Client: The target is a DUF3060 domain-containing protein from Mycobacterium.

Target sequence: MHWRTVAGSLATCVVTIAVTPAAPSPAAHAKNGDTHVIGEGIQQTLDCNDATLVVNGTRNYVNALGNCWAVTVMGSGNTIIADSVTHDITVYGYDETVFFHNGAPVLWDRGRELGMVNRLQQVPA

Starting minibinder: QDYMDEEEIIFKPIPLTKNQKKILKERYEELMSILKNPKISQKDKKDVFDSFSKIIGKIGQNKVSEKEFKKLMKKFAKKMKKVVKKVQ

Here is the predicted structure of the unmutated complex.
């Protein structure tokens, strides 16, 4: 299958399917009001306020206070320390670290599916 | 389909024009193809992915001109092409 013939991805993205039944698996990652940290070497402390934290880029360090509904990380060498995560932690990329103190989120290491190494684990506070 | 969800979550907040988002999406799809290719070494996959991540960080952190954006995308496309050629 040619990746360039993923014309369906463009058509699928434009098709009104996303308008009506947007509830499936994306719902865990698509909560509105989310916080995005996008950059290189950003160091930030923030309150997740029951929303989704999305970190993208390289070597960012985020201290996420309060409760995150979810944490989604894309990129390389990012580190997230979260007080609490409720629903899921989803990681795409290499050398990502997500430590969380409380909660029982589903851990989706999507980088591992592609042969990448990441660390997702609960740690003492 | 998984990467479509990724695109919506990951790229949405980046302040790009419609055409720039289209170009970025095309590069991302090419990247995913490389990452899924079992003939490509993990070292090369990591190098290409790290390069993409740096570009995303740069365009998300700073406003880049249309010219600079195109230069970044072209350079990245060349890097991916070199990696693919190694295994063909």
């Amino acid at each position: 299958m040619h990746w360039r013939t993923v014309a369906g991805s463009l058509a699928t993205c434009v098709v009104t399917i996303a308008v009506t039944p947007a509830a499936p698996s994306p719902a865990a990652h698509a909560k509105n009001g989310d916080t995005h940290v996008i950059g290189e070497g950003i160091q930030q402390t923030l309150d997740c306020n029951d929303a989704t934290l999305v970190v993208n880029g390289t070597r960012n360090y985020v201290n996420a206070l309060g409760n995150c509904w979810a944490v989604t990380v894309m990129g390389s060498g990012n580190t997230i320390i979260a007080d609490s995560v409720t629903h899921d932690i989803t990681v795409y990329g290499y050398d990502e670290t997500v430590f969380f103190h409380n909660g029982a989120p589903v851990l989706w290491d999507r980088g591992r599916e592609l042969g990448m190494v990441n660390r997702l684990q609960q740690v003492p506070a | 389909q998984d990467y479509m969800d990724e695109e919506e979550i990951i790229f949405k907040p980046i302040p790009l024009t419609k055409n720039q988002k289209k170009i970025l999406k095309e590069r991302y799809e090419e990247l995913m193809s490389i990452l899924k290719n079992p003939k490509i070494s993990q070292k090369d996959k990591k190098d290409v992915f790290d390069s993409f991540s740096k570009i995303i960080g740069k365009i998300g952190q700073n406003k880049v001109s249309e010219k600079e954006f195109k230069k970044l995308m072209k350079k990245f496309a060349k890097k991916m092409k070199k990696v693919v050629k190694k295994v063909q």

Consultant: All structures and binding changes here are computed, not measured.

Client: Binder Ser53, in helix 3, rests against target Gly75. What does serine 53 to asparagine do?

Consultant: Predicted binding is sharply reduced, and no reliable complex emerges. Glycine lets a helix approach closely, so there may be little room for a longer side chain.

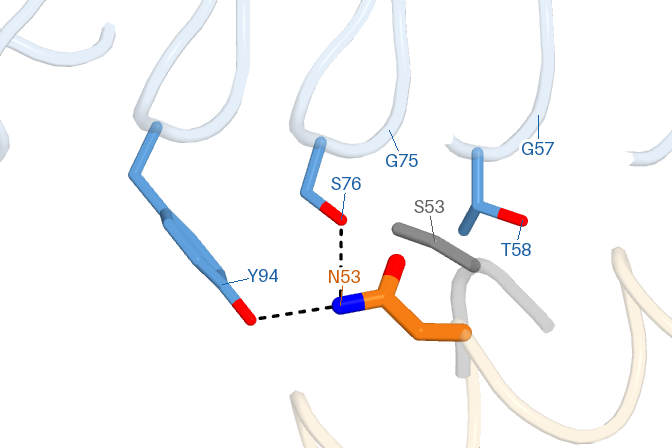
Serine 53 to asparagine, with the old side chain gray, the new one orange and target residues, including Gly75 and Ser76, blue. These views use one predicted model apiece and draw its polar contacts as dashes; the text counts only contacts that most of the models share.

Client: And serine 53 to arginine, at the same contact?

Consultant: It is strongly disfavored by the calculation, with no dependable pose. Arginine is probably too bulky, and would bring positive charge near target Arg59.

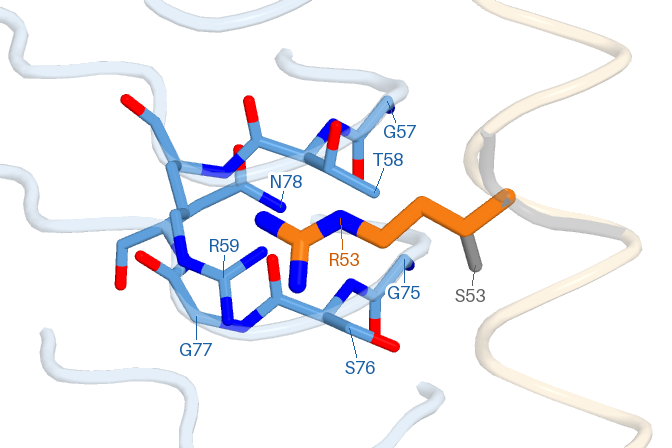
Serine 53 to arginine, overlaid on the parent pose near target Arg59 and Gly75.

Client: What about serine 53 to threonine?

Consultant: It also underperforms badly in silico, leaving the binding mode uncertain. Threonine keeps the hydroxyl, suggesting that even an added methyl crowds this spot, or that its branching suits the helix poorly.

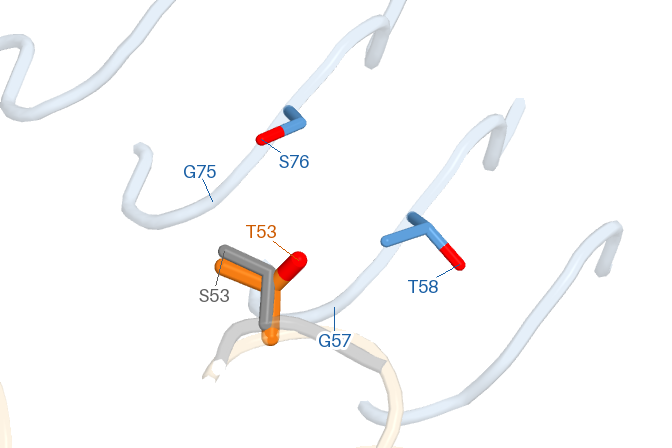
Serine 53 to threonine, overlaid on the parent pose near target Gly75 and Ser76.

Client: A variant combines methionine 4 to tyrosine, tyrosine 28 to tryptophan, phenylalanine 49 to leucine and aspartate 50 to glutamate. What happens?

Consultant: In the parent sequence, Met4 has no steady contact, Tyr28 touches target Met74, and Asp50 hydrogen-bonds to target Ser76. Phe49 covers target Met74, Gly75, Gly93, Tyr94 and Met116. Predicted binding is reduced, without a trustworthy pose. Losing the broad phenyl ring is one plausible cause, but the mutations cannot be separated.

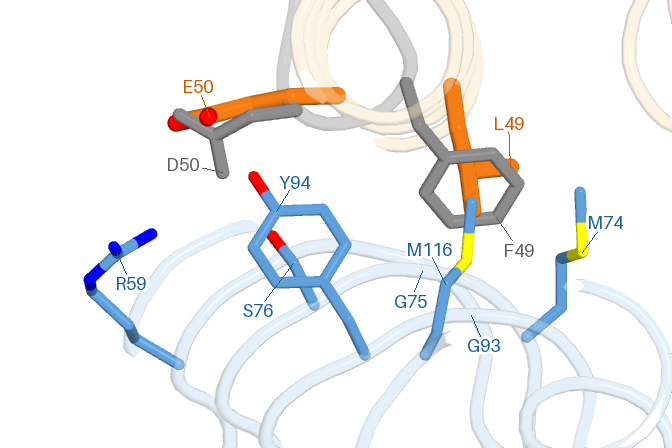
Phenylalanine 49 to leucine and aspartate 50 to glutamate, with target Ser76, Tyr94 and Met116.

Client: How about glutamate 6 to lysine, glutamate 29 to aspartate, serine 53 to aspartate and glutamine 61 to glutamate?

Consultant: Binder Glu6 lies against target Tyr92 and Ser53 against target Gly75, while Glu29 has no regular partner. Gln61 meets target Gly39 and Ile42 and hydrogen-bonds to the Glu40 backbone. The calculation heavily disfavors the set and finds no convincing complex. That fits the sensitivity of position 53, though any of the four could contribute.

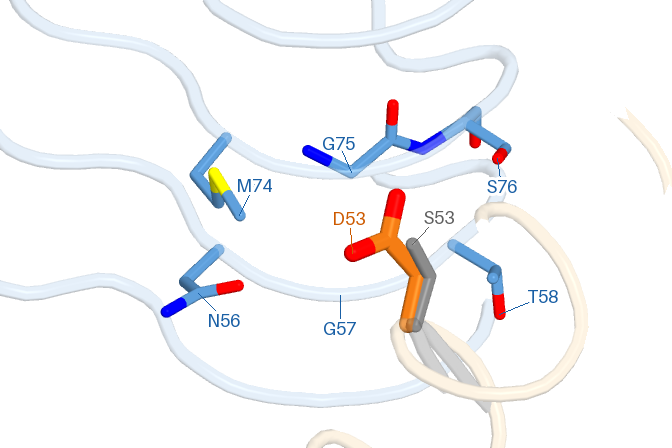
Serine 53 to aspartate, overlaid on the parent pose near target Gly75 and Ser76.

Client: What does phenylalanine 49 to methionine do alone, on the patch around target Tyr94?

Consultant: Predicted binding is greatly reduced, and the binder has no clear placement. Methionine is hydrophobic too, so the patch seems to need the flat, rigid ring.

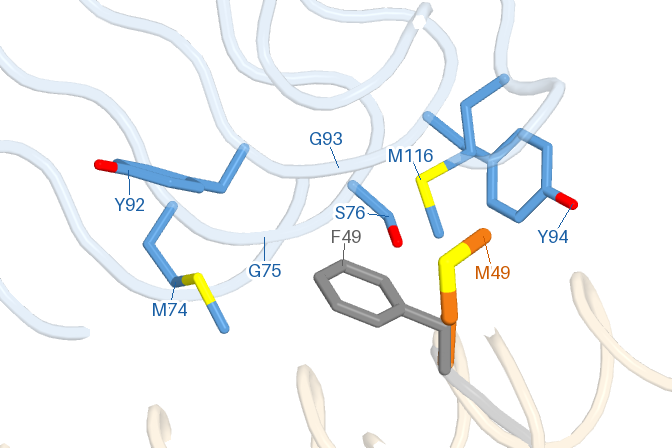
Phenylalanine 49 to methionine, overlaid on the parent pose near target Gly75, Tyr94 and Met116.

Client: Binder Gly57 grazes target Ile38, Gly39, Glu40 and the target's own Gly57. How does glycine 57 to serine fare?

Consultant: It underperforms in silico, with no reliable pose. Helix 3 may pass too close here to accommodate a side chain.

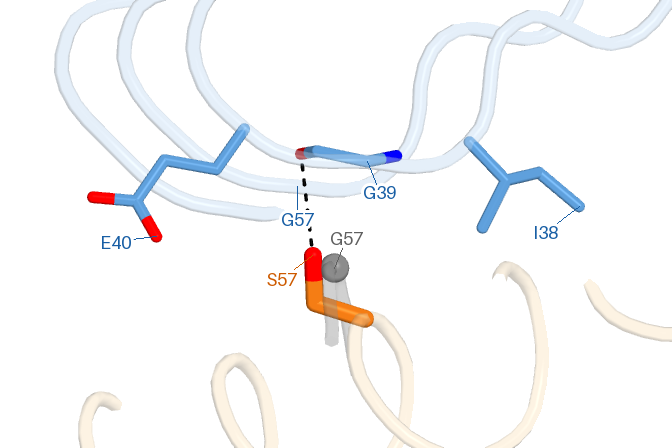
Glycine 57 to serine, with target Ile38, Gly39, Glu40 and Gly57.

Client: Binder Lys46 leans on target Tyr94 and forms a salt bridge with Asp95. What about lysine 46 to glutamate?

Consultant: Predicted binding is greatly improved, and this becomes the parent sequence. Glu46 sits against target Tyr94 and Met116, and its backbone hydrogen-bonds to Tyr94. Binder Glu6 gains target Met74, while Tyr28 and Leu35 lose some packing. Better seating of helix 3 may outweigh the lost salt bridge; charge alone would suggest the opposite result.

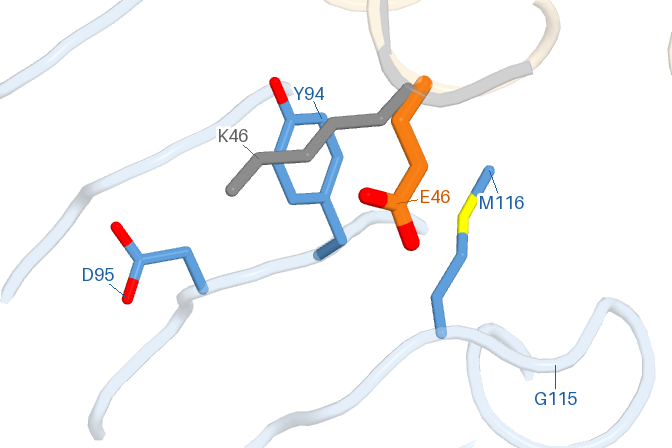
Lysine 46 to glutamate, with target Tyr94, Asp95 and Met116.

Client: And glycine 60 to asparagine, where the binder just brushes target Ile38?

Consultant: The calculation strongly disfavors it. Asn60 presses against Ile38, but the binder shifts, and its Gln42 loses a hydrogen bond to the backbone of target Leu114. The added bulk probably displaces the helix.

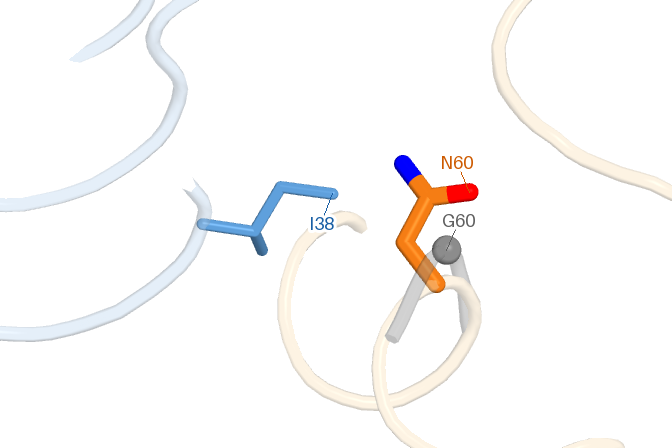
Glycine 60 to asparagine beside target Ile38, with the parent overlaid on the new pose.

Client: Binder Tyr28, in helix 2, now only skims target Met74. What follows from tyrosine 28 to phenylalanine?

Consultant: Predicted binding is much reduced, and the pose becomes uncertain. So faint a contact does not explain why the hydroxyl matters.

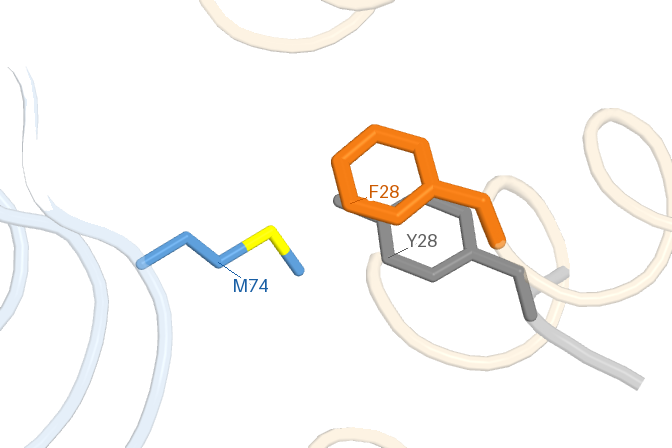
Tyrosine 28 to phenylalanine, with target Met74.

Client: What about glutamine 42 to leucine, phenylalanine 49 to asparagine, serine 53 to threonine and lysine 54 to alanine together?

Consultant: Binder Gln42 engages target Leu114 and Gly115, Phe49 and Ser53 share target Gly75, and Lys54 touches target Thr58 near the like-charged Arg59. This variant underperforms severely in silico, with no credible complex. Any relief of repulsion is probably overwhelmed, since Thr53 is already damaging alone and the Phe49 ring is gone.

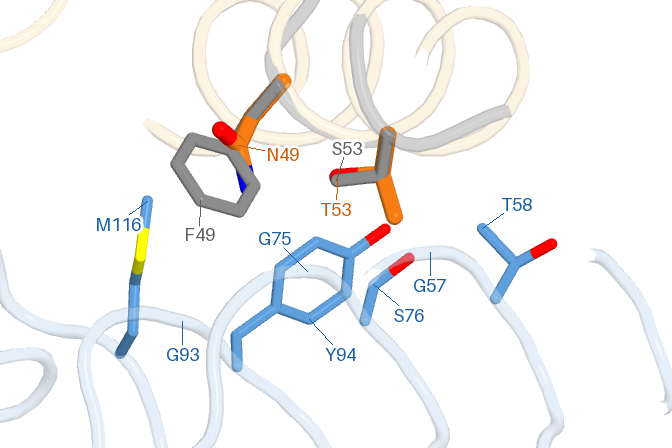
Phenylalanine 49 to asparagine and serine 53 to threonine, overlaid on the parent pose near target Gly75 and Tyr94.

Client: Ile14, in a binder loop, lightly touches target Ile38. How does isoleucine 14 to valine do?

Consultant: Predicted binding is sharply reduced. Val14 makes no lasting contact, and binder Glu6 and Lys54 lose target Met74 and Thr58, respectively, although other contacts form. Isoleucine's extra reach may help position the loop.

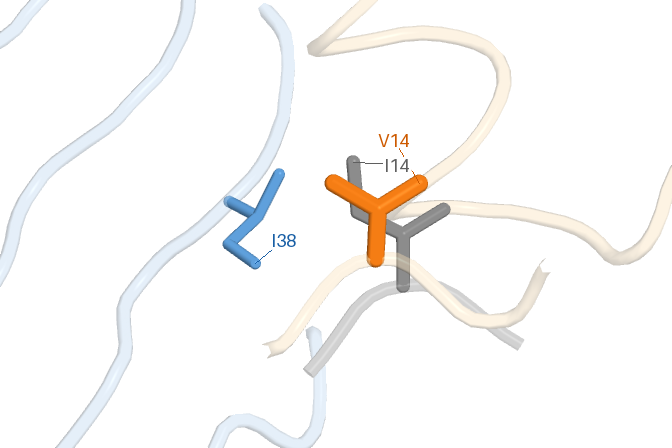
Isoleucine 14 to valine, with target Ile38.

Client: Binder Glu7, in helix 1, has no steady target contact. What does glutamate 7 to leucine do?

Consultant: It outperforms by a wide margin in silico and joins the parent sequence. Leu7 has no steady contact either, but binder Ile9 gains target Met74 and Leu35 regains target Met116, while Gln42 and Glu46 each lose an interaction. The effect is presumably indirect, perhaps through the stability or placement of helix 1.

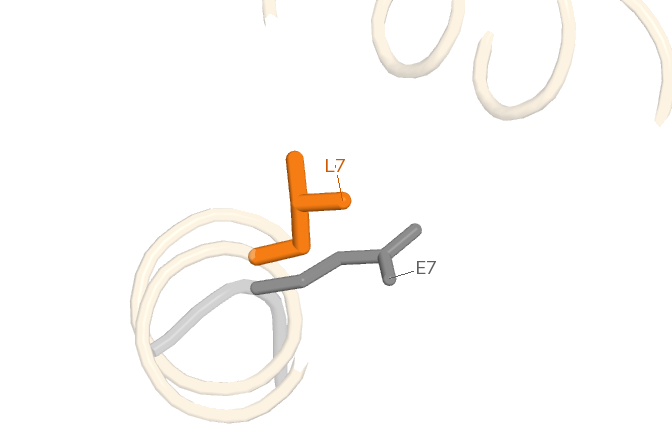
Glutamate 7 to leucine, with no target residue close enough to draw.

Client: Consider glutamate 6 to methionine, glutamate 46 to aspartate, phenylalanine 49 to arginine and glycine 57 to aspartate.

Consultant: Binder Glu6 touches target Met74 and Tyr92, Glu46 and Phe49 both engage target Tyr94, and Gly57 skirts target Glu40. The combination is strongly disfavored by the calculation and lacks a dependable pose. Charged side chains at 49 and 57 likely suit these close contacts poorly, though neither is isolated here.

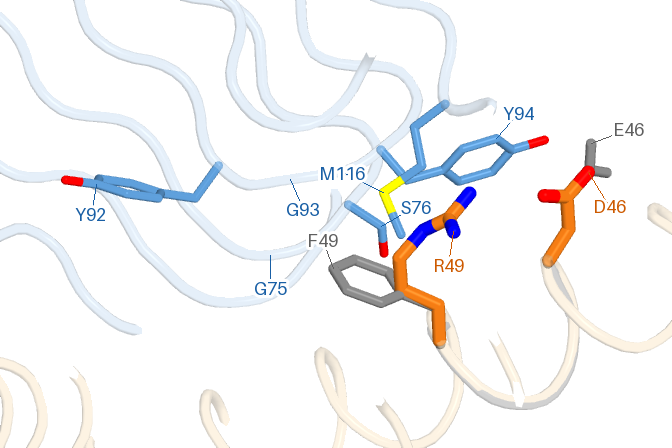
Phenylalanine 49 to arginine and glutamate 46 to aspartate, overlaid on the parent pose near target Tyr94 and Met116.

Client: Binder Pro13 sits on target His36 and Ile38. What about proline 13 to glutamine?

Consultant: Predicted binding is essentially unchanged, so the parent sequence stays. Gln13 keeps both contacts and hydrogen-bonds to target His36 and Asn56. Lost packing by binder Ile9 and Ile10 may cancel that gain.

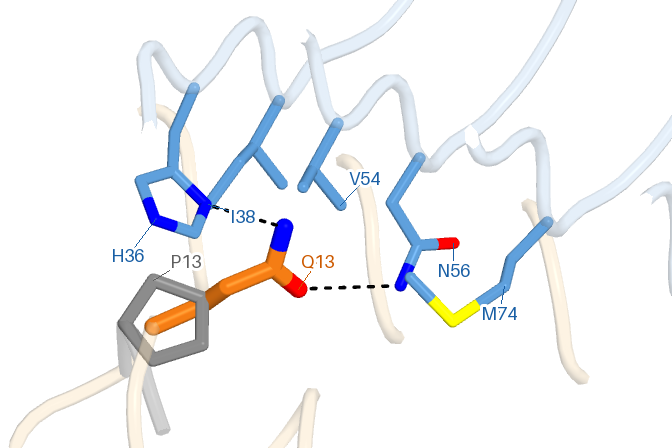
Proline 13 to glutamine, with target His36, Ile38 and Asn56.

Client: With binder Leu7 in place, how does glycine 60 to asparagine fare at the edge of target Ile38?

Consultant: Once again it underperforms badly in silico. Asn60 meets Ile38, the pose moves, and binder Glu6 and Ile9 leave target Met74. New polar contacts elsewhere apparently cannot make up for the displacement.

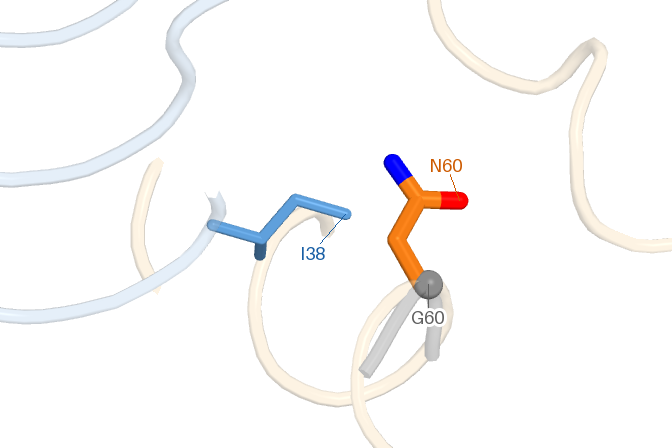
Glycine 60 to asparagine near target Ile38, with the parent overlaid on the new pose.

Client: What about glutamine 1 to methionine, glutamate 6 to glutamine, isoleucine 10 to valine and proline 13 to glutamine?

Consultant: Binder Gln1 has no stable contact, Glu6 touches target Met74 and Tyr92, Ile10 touches Met74, and Pro13 covers target His36 and Ile38. The variant is favored by the calculation and becomes the parent sequence. Gln6 and Gln13 keep those partners, Val10 moves to target Asn56, and the Met1 backbone hydrogen-bonds to target Tyr92 and Arg110. Binder Ile9 loses packing, but the unmutated Tyr3 now lies on Tyr92 and bonds to the backbones of target Gly93 and Arg110. A better-seated N-terminus may explain the gain, with no single mutation earning the credit.

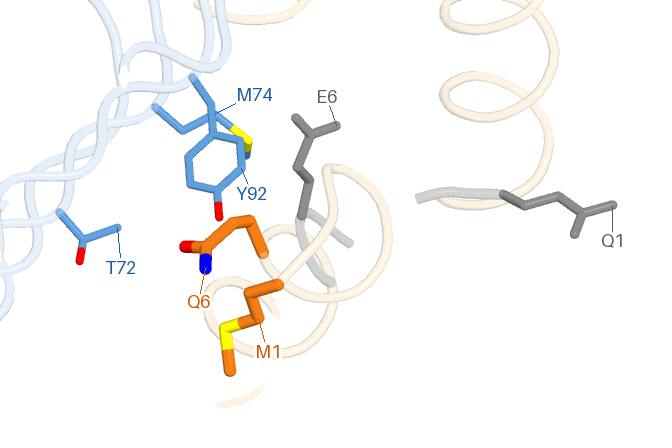
Glutamate 6 to glutamine and glutamine 1 to methionine, with target Thr72, Met74 and Tyr92.

Client: Binder Leu7 now just reaches target Met74. And leucine 7 to phenylalanine?

Consultant: Predicted binding is reduced. The ring gains no firmer contact, while binder Gln13 loses target Ile38 and Glu46 loses target Met116. Its bulk may disturb how the helices sit.

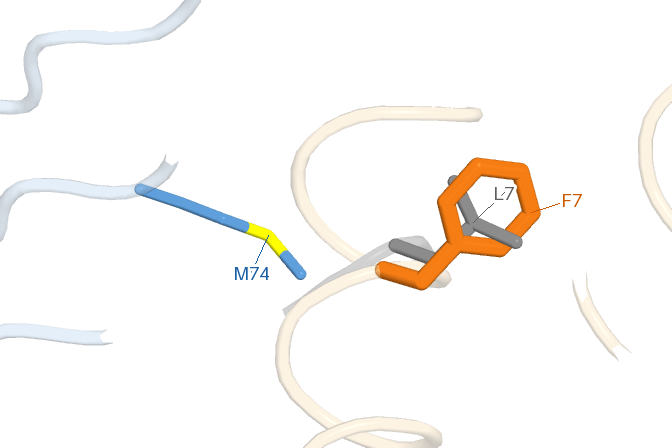
Leucine 7 to phenylalanine, with target Met74.

Client: How about tyrosine 3 to glutamine, glutamine 6 to lysine, leucine 7 to phenylalanine and leucine 35 to asparagine?

Consultant: Binder Tyr3 nestles against target Tyr92, Arg110 and Leu114, Gln6 and Leu7 adjoin target Met74, and Leu35 covers target Leu114 and Met116. The calculation strongly disfavors this variant. Lys6 forms a salt bridge with target Asp88, but Gln3 hardly reaches the target, Asn35 loses Met116, and the Met1 hydrogen bonds disappear. Lost aromatic and hydrophobic packing probably adds to the cost of Phe7.

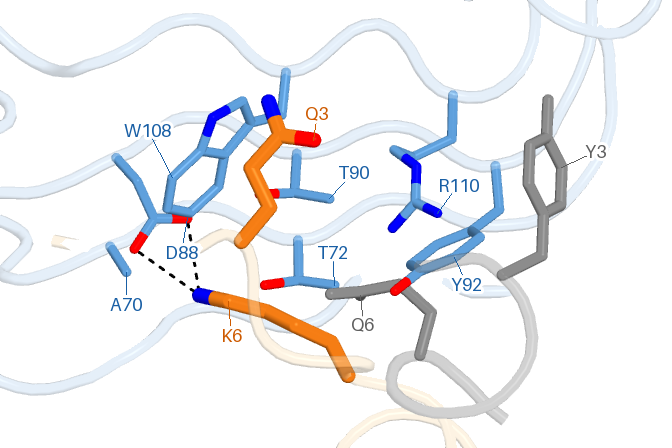
Glutamine 6 to lysine and tyrosine 3 to glutamine near target Asp88, Tyr92 and Arg110, with the parent overlaid on the new pose.

Client: Which design comes out best overall?

Consultant: The one carrying lysine 46 to glutamate, glutamate 7 to leucine, glutamine 1 to methionine, glutamate 6 to glutamine, isoleucine 10 to valine and proline 13 to glutamine. Its interface is confidently modelled, and predicted binding is greatly improved over the start.

Final sequence: MDYMDQLEIVFKQIPLTKNQKKILKERYEELMSILKNPKISQKDKEDVFDSFSKIIGKIGQNKVSEKEFKKLMKKFAKKMKKVVKKVQ

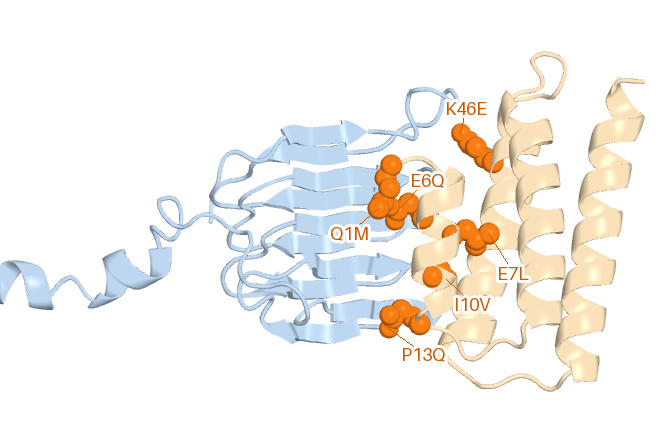
The final complex, with the target pale blue, the binder pale orange and the mutated side chains as orange spheres.

Client: So what does this target want from a binder?

Consultant: The predictions favor a helix lying close against its glycine-rich surface. On the binder, that means an aromatic Phe49 over target Gly75, Gly93, Tyr94 and Met116, a small Ser53, and glycines at 57 and 60. Glutamate is preferred to lysine at 46, while binder Gln42, Asp50 and Gln61 supply hydrogen bonds along the helix.

Around that core, the best model places binder Tyr3 and Gln6 on target Tyr92, hydrophobic Leu35 on target Leu114 and Met116, and Ile14 on target Ile38. Leucine is favored at 7, and position 13 accepts proline or glutamine. The predictions argue against enlarging 53, 57 or 60, replacing the Phe49 ring, or trimming Ile14 or Tyr28, however conservative the mutation looks.